A nanobody against a YdhG-like domain-containing protein

The starting design was a nanobody that sat against the strands and adjoining loops of a YdhG-like domain-containing protein from Bacillota. Binding effects described here come from computed structures, and neither structures nor outcomes were measured. Numbering runs sequentially along each chain.

Target: MMKTEFKSVDQYIENCPPEQQAVLREVRKIIHDTIPEAQEKISYDMPTFELFGGNVIHFAANKAHLGIYPGAAAIVAFAEKLSVYKTTKGAIQIPYTEPLPKQLIEEITEFCAHEREEKYKNKKR

Starting nanobody: EVQLVESGGGLVQAGGSLRLSCVASGIIVEDYFLAWYRQPPGNERDWVATIVDDNRNYADSVKGRFTVSRDNAKNTLYLQMNSLEPEDTATYYCWDGDDDIWGQGTLVTVSS

The predicted pose of the binder on its target:
């Protein structure tokens, strides 16, 4: 029986095919180093980074690509820099055959963290 | 304007099946981070299933019984619910995770 419940990002990555594990660890490190105060968790059975009690950014393995899910506002804000990738309203699709765009992921992560912080501040008003 | 309209709820005997639909407007369901949630009577909303990219993920309580899918031609998200149990009784909601928009809900009642 396939187990699909994950309790940690470590467990998620270890249950992915070995050929995907390196890119998953790499994107995890890029995001962690960008927002070291964020808590890692599993949300929707996917690796997730959390700040201020809310989700900042998710990532997940797909059949042919790494999926990064920063929310629609980030995809709009970074549309020009993302033009070399396939994107949807909520997803950035990075083929496993491509190197990770470290600086772009850092910028997107910072944007998402700032948005999360702004939402938290507006709720306290 | 994004609008999500759920349907397909009703009264069903334990062991039965239902298919819920969420018809979307203002979005293209193929491109979105979408989920089903449910709210049992007197309780908070609980996550049920998510569909994004190639991923279809389920809460442990429904794995093997529920299947999330979409029909892009109809711009509709589905939840196929099989082997229903009384504990599945709830109002079921479609959620657009990208815009944080909810549907109105559709009531499912599972009787023994």

The binder's Phe33, Tyr37, Trp47, Thr50 and Trp95 gathered around target Tyr44. In CDR2, Asp53 hydrogen-bonded to the target's Asn62, His65, Tyr69 and Gln93, while CDR1 and CDR3 met target Lys89. Each mutant was made from, and compared with, the best design so far, called the incumbent.

The first mutant, D54E+N57Y, was predicted to bind far worse. Binder Asp54 had lain against target Asn62, and binder Asn57 had hydrogen-bonded to the backbone of target Tyr44 while resting on Asp45. No reliable pose emerged, and this mutant alone could not separate the two substitutions.

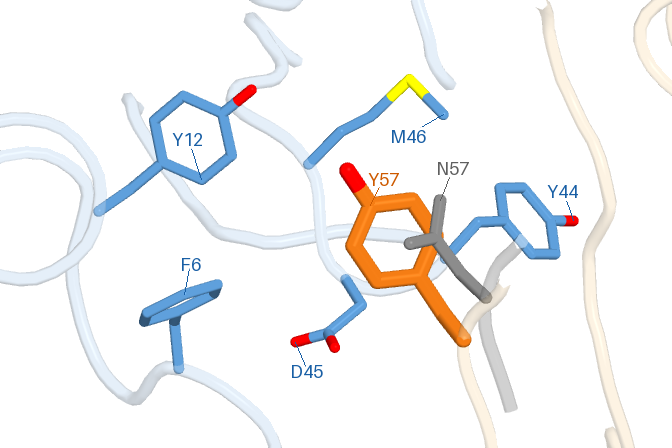
N57Y near target Tyr44, Asp45 and Met46, with the old side chain gray, the new one orange and target residues blue. These views use one predicted model apiece and draw its polar contacts as dashes; the discussion ignores those that don't recur across predictions.

With D54E alone, predicted binding was much stronger, and this mutant became the incumbent. Glu54 kept the hydrogen bonds to target Asn62 and the Lys63 backbone and also packed against His65, presumably through the reach of its extra methylene. Binder Asn55 gained a hydrogen bond to target Tyr69. The earlier loss therefore pointed to N57Y.

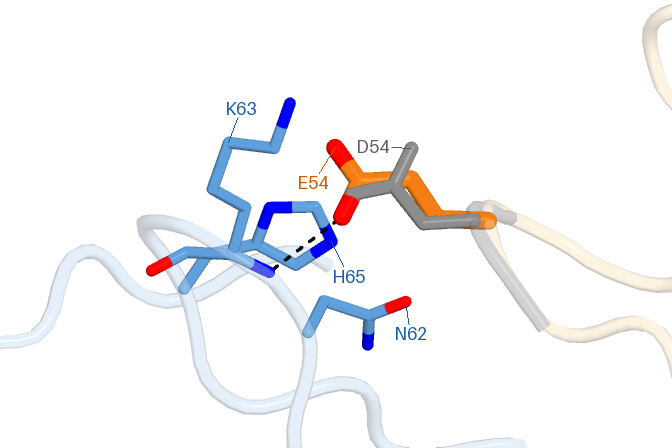
D54E beside target Asn62, Lys63 and His65.

F33W left predicted binding about the same, and the incumbent stayed. Tryptophan covered the target residues that phenylalanine now covered: Tyr44, Met46, His58 and Tyr69. The larger ring found no new partner, and a few contacts elsewhere lapsed.

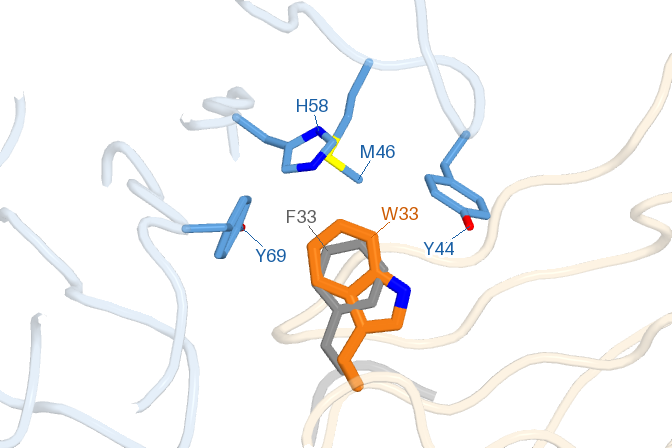
F33W among target Tyr44, Met46, His58 and Tyr69.

N55L was predicted to weaken binding. Leucine touched target Met46 but could not replace the asparagine's hydrogen bonds to Asn62 and Tyr69. The pose shifted, giving binder Glu30 a salt bridge to target Lys89 while binder Asp31 left Thr88. The polar links were apparently worth more than the hydrophobic contact.

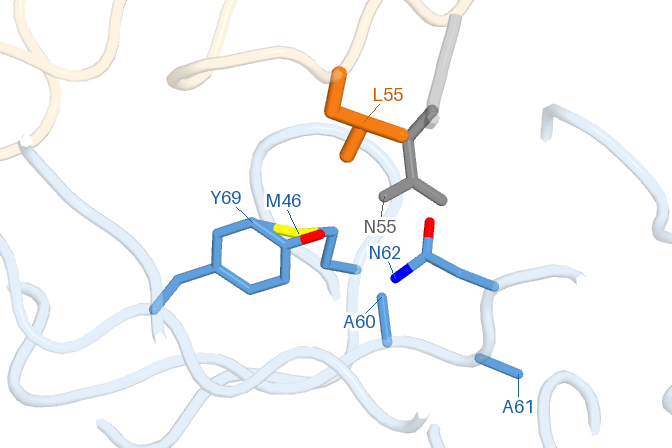
N55L near target Met46, Asn62 and Tyr69.

The mutant D53F+D98S was a far poorer predicted binder and could not be placed with confidence. Phenylalanine had no means of sustaining the hydrogen-bond network of binder Asp53, a plausible cause, but the accompanying serine also removed an acid that had rested on target Lys89.

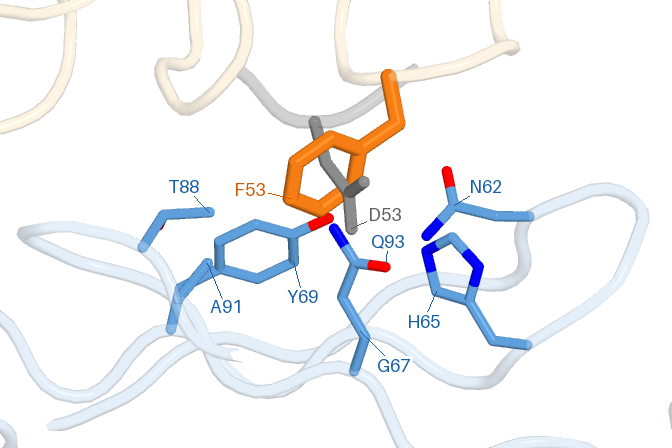
D53F near target Asn62, His65, Tyr69 and Gln93.

For Y32L+D53Y, predicted binding was much weaker, with no dependable pose. Binder Tyr32 had packed against target Lys89. At position 53, tyrosine offered a hydroxyl, but probably too far out to meet the aspartate's partners. Either substitution could have contributed.

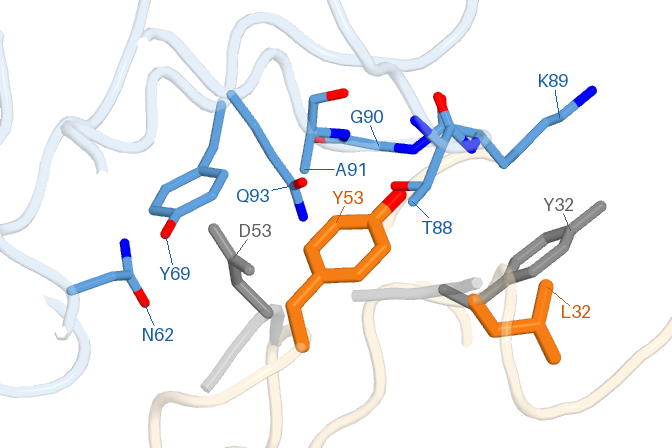
Y32L+D53Y laid onto the earlier design's pose, near target Asn62, Tyr69, Lys89 and Gln93.

Y32N was predicted to strengthen binding and was carried forward. Asparagine only grazed target Lys89, where the tyrosine had packed, so the local contacts did not explain the gain. Elsewhere, binder Asp100 formed a salt bridge with target Lys119, and binder Phe33 lost touch with Met46.

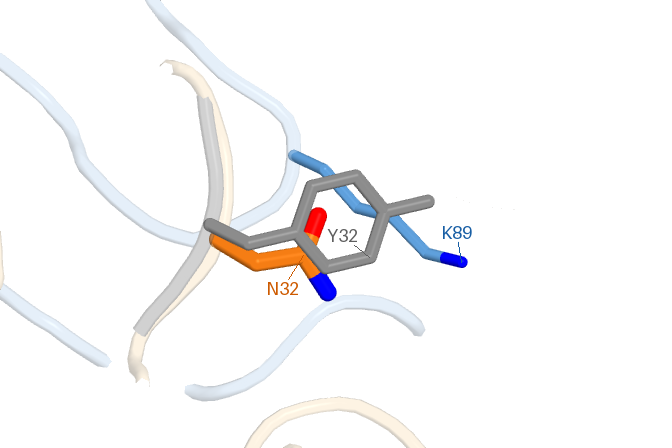
Y32N beside target Lys89.

On this new incumbent, F33W was predicted to bind worse. Tryptophan restored contact with target Met46, while binder Asp60 exchanged its hydrogen bonds with target Glu5 for one with Thr4. Covering more of the hydrophobic patch was evidently not sufficient in itself.

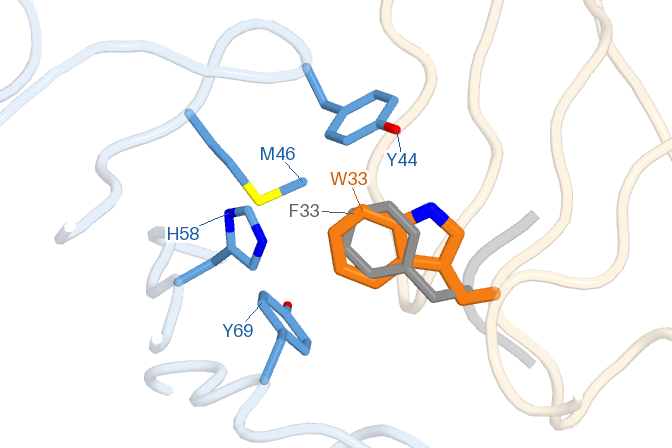
F33W with target Tyr44, Met46, His58 and Tyr69.

N57K made predicted binding far weaker and left the pose uncertain. Target Asp45 might have seemed a natural partner for lysine, but the short asparagine had been hydrogen-bonding to the Tyr44 backbone. That close fit probably mattered more than complementary charge.

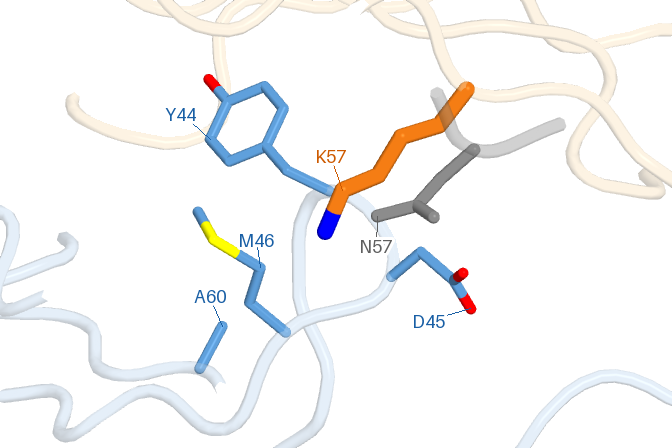
N57K near target Tyr44, Asp45 and Met46.

D98E gave a much poorer predicted binder, for which no convincing complex was found. In the incumbent, binder Asp98 only brushed the target's Gly71, Ala72, Lys89 and Gly90. Such light contacts did not account for the loss, although a longer side chain may have crowded the site or disturbed CDR3.

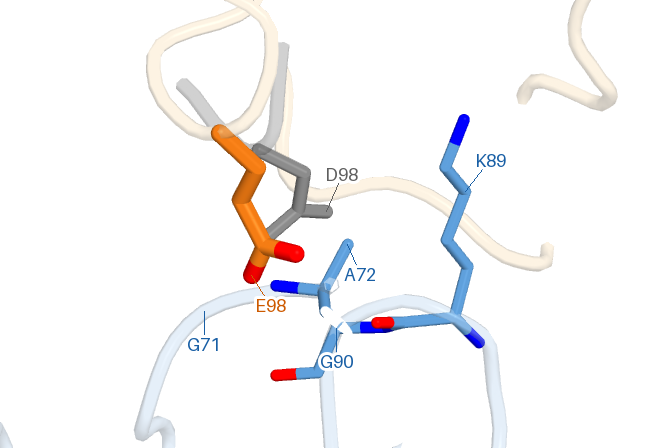
D98E laid onto the earlier design's pose, near target Gly71, Ala72, Lys89 and Gly90.

The mutant N32H+N57F was predicted to bind far worse and lacked a trustworthy pose. Binder Asn32 had little contact to lose, whereas phenylalanine removed the amide of Asn57 from beside the target's Tyr44 backbone. Position 57 was the likelier cause, though histidine was not tested separately.

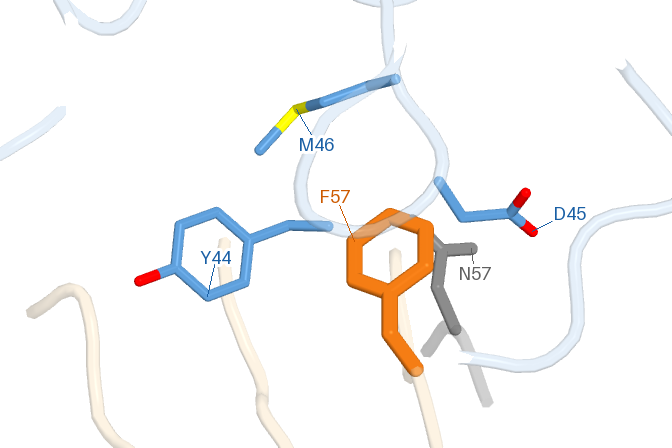
N57F near target Tyr44, Asp45 and Met46.

N32D+F33W was a better predicted binder and became the incumbent. Asp32 packed against target Lys89 and formed a salt bridge with it, Trp33 added contact with Met46, and binder Ile28 gained a backbone hydrogen bond to Lys89. Since F33W alone had weakened predicted binding on the same background, the new charge pair probably supplied the benefit, alone or in cooperation with the tryptophan.

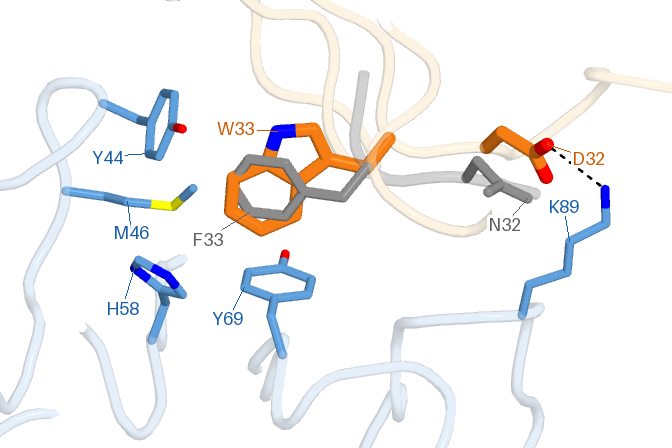
N32D+F33W with target Tyr44, Met46, His58, Tyr69 and Lys89.

With N57F+D98N, predicted binding was far weaker, and the binder could not be positioned reliably. It lost both the amide facing the target's Tyr44 backbone and an acid resting on Lys89. Each position had already proved sensitive, so the loss could not be assigned to one.

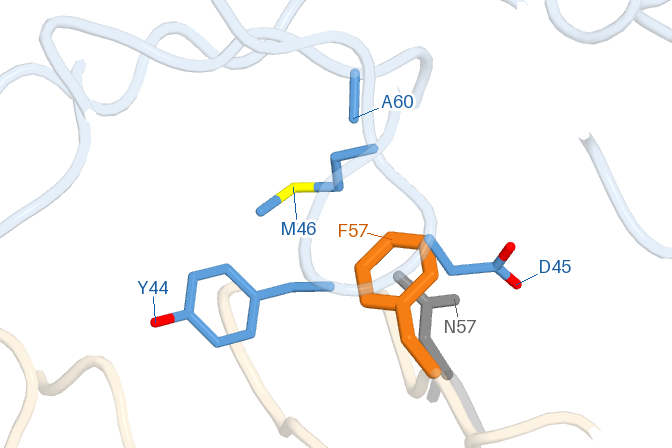
N57F beside target Tyr44, Asp45, Met46 and Ala60.

E54N was predicted to weaken binding greatly. Asparagine kept the backbone hydrogen bond to target Asn62, but lost the packing on Asn62 and His65 and the bond to the Lys63 backbone. Taken with the earlier aspartate, this suggested that the site favored glutamate's length, and perhaps its charge too.

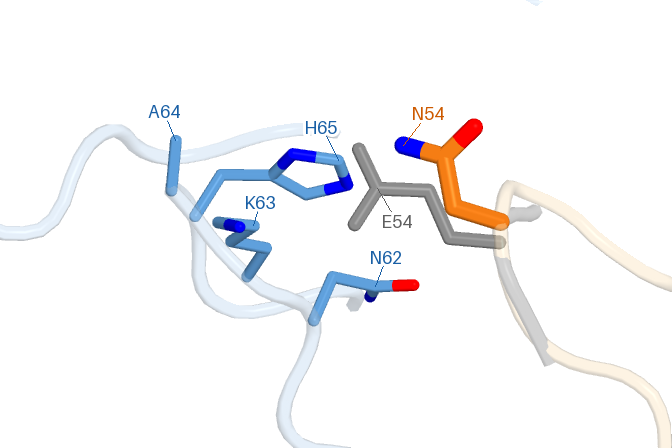
E54N beside target Asn62, Lys63, Ala64 and His65.

The I28W mutant was predicted to bind worse. Both residues made the same hydrogen bond to target Lys89 through the binder's backbone, and the indole added no contact. The interface offered no explanation; an effect on the shape of CDR1 was possible.

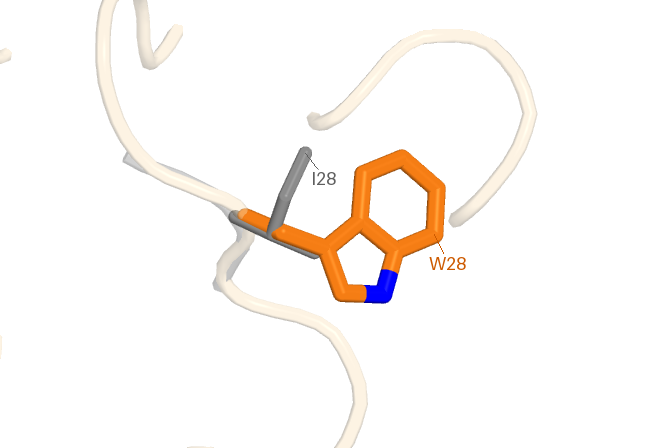
I28W, with no target residue close enough to be drawn.

D53Y+N57D gave a far poorer predicted binder with no credible pose. Tyrosine again replaced the aspartate at the center of the polar network. Asp57 kept asparagine's size but lacked its hydrogen-bond donor and put a negative charge beside target Asp45. Either change could have been responsible.

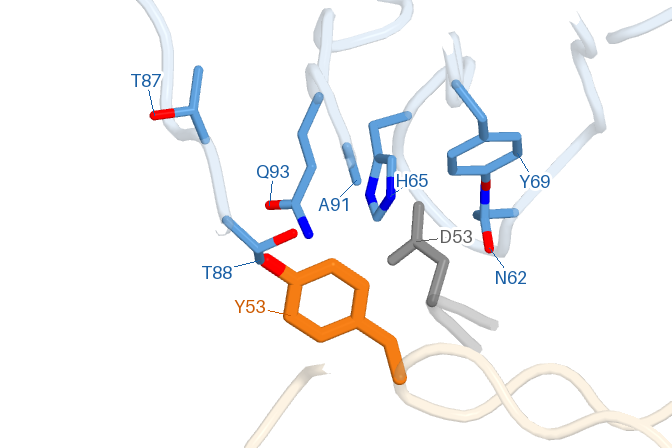
D53Y laid onto the earlier design's pose, near target Asn62, His65, Tyr69 and Gln93.

D99G made predicted binding much weaker. Binder Asp99 had packed on target Lys89 and formed a salt bridge with it, whereas glycine kept no lasting contact. Binder Asp32 also lost its salt bridge to Lys89, and Ile28 its hydrogen bond, suggesting that Asp99 helped hold the lysine in place for both.

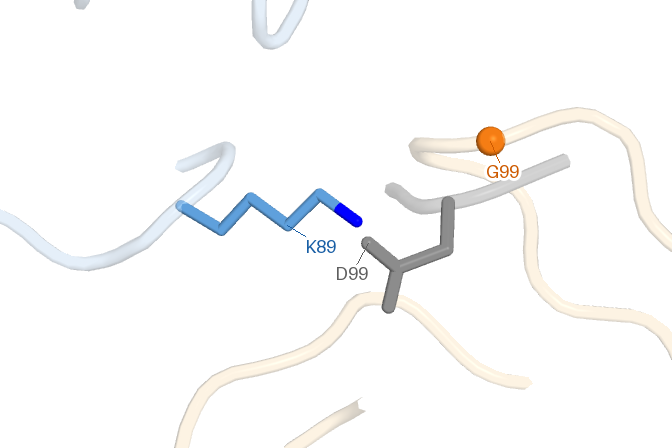
D99G beside target Lys89.

The best design overall was the incumbent produced by N32D+F33W. It differed from the start by Y32D+F33W+D54E, had a confidently modelled interface and was predicted to bind far better.

Final nanobody: EVQLVESGGGLVQAGGSLRLSCVASGIIVEDDWLAWYRQPPGNERDWVATIVDENRNYADSVKGRFTVSRDNAKNTLYLQMNSLEPEDTATYYCWDGDDDIWGQGTLVTVSS

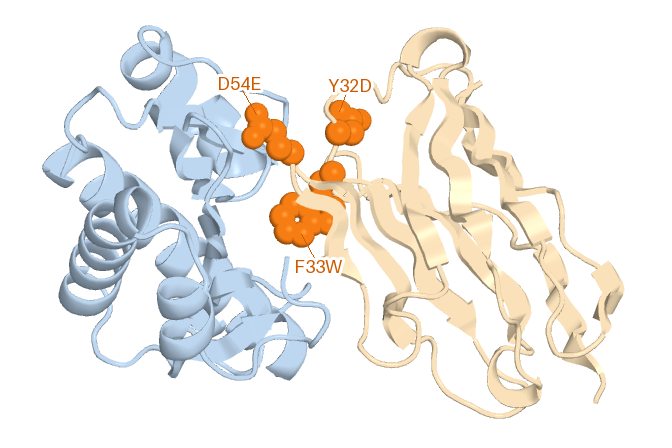
The final complex, with the target pale blue, the binder pale orange and the side chains that differ from the start as orange spheres.

For this target, the predictions favored short acids around its Lys89: binder Asp99, Asp98 and, in the best design, Asp32. Along the target's Asn62, His65 and Tyr69, they favored a polar CDR2, with the longer glutamate at 54, asparagine at 55 and aspartate at 53, although Asp53 was only replaced alongside other substitutions. Binder Asn57 suited the target's Tyr44 backbone, and every mutant that changed it fared far worse. The patch formed by target Tyr44, Met46, His58 and Tyr69 accepted an aromatic residue at binder position 33, with no independent advantage for tryptophan, while the untested framework residues Tyr37 and Trp47 stayed against Tyr44.

The predictions argued against bulky or hydrophobic replacements for the polar CDR2 residues, lysine at 57, a shorter side chain at 54, a longer acid at 98, tryptophan at 28 and removal of the side chain at 99.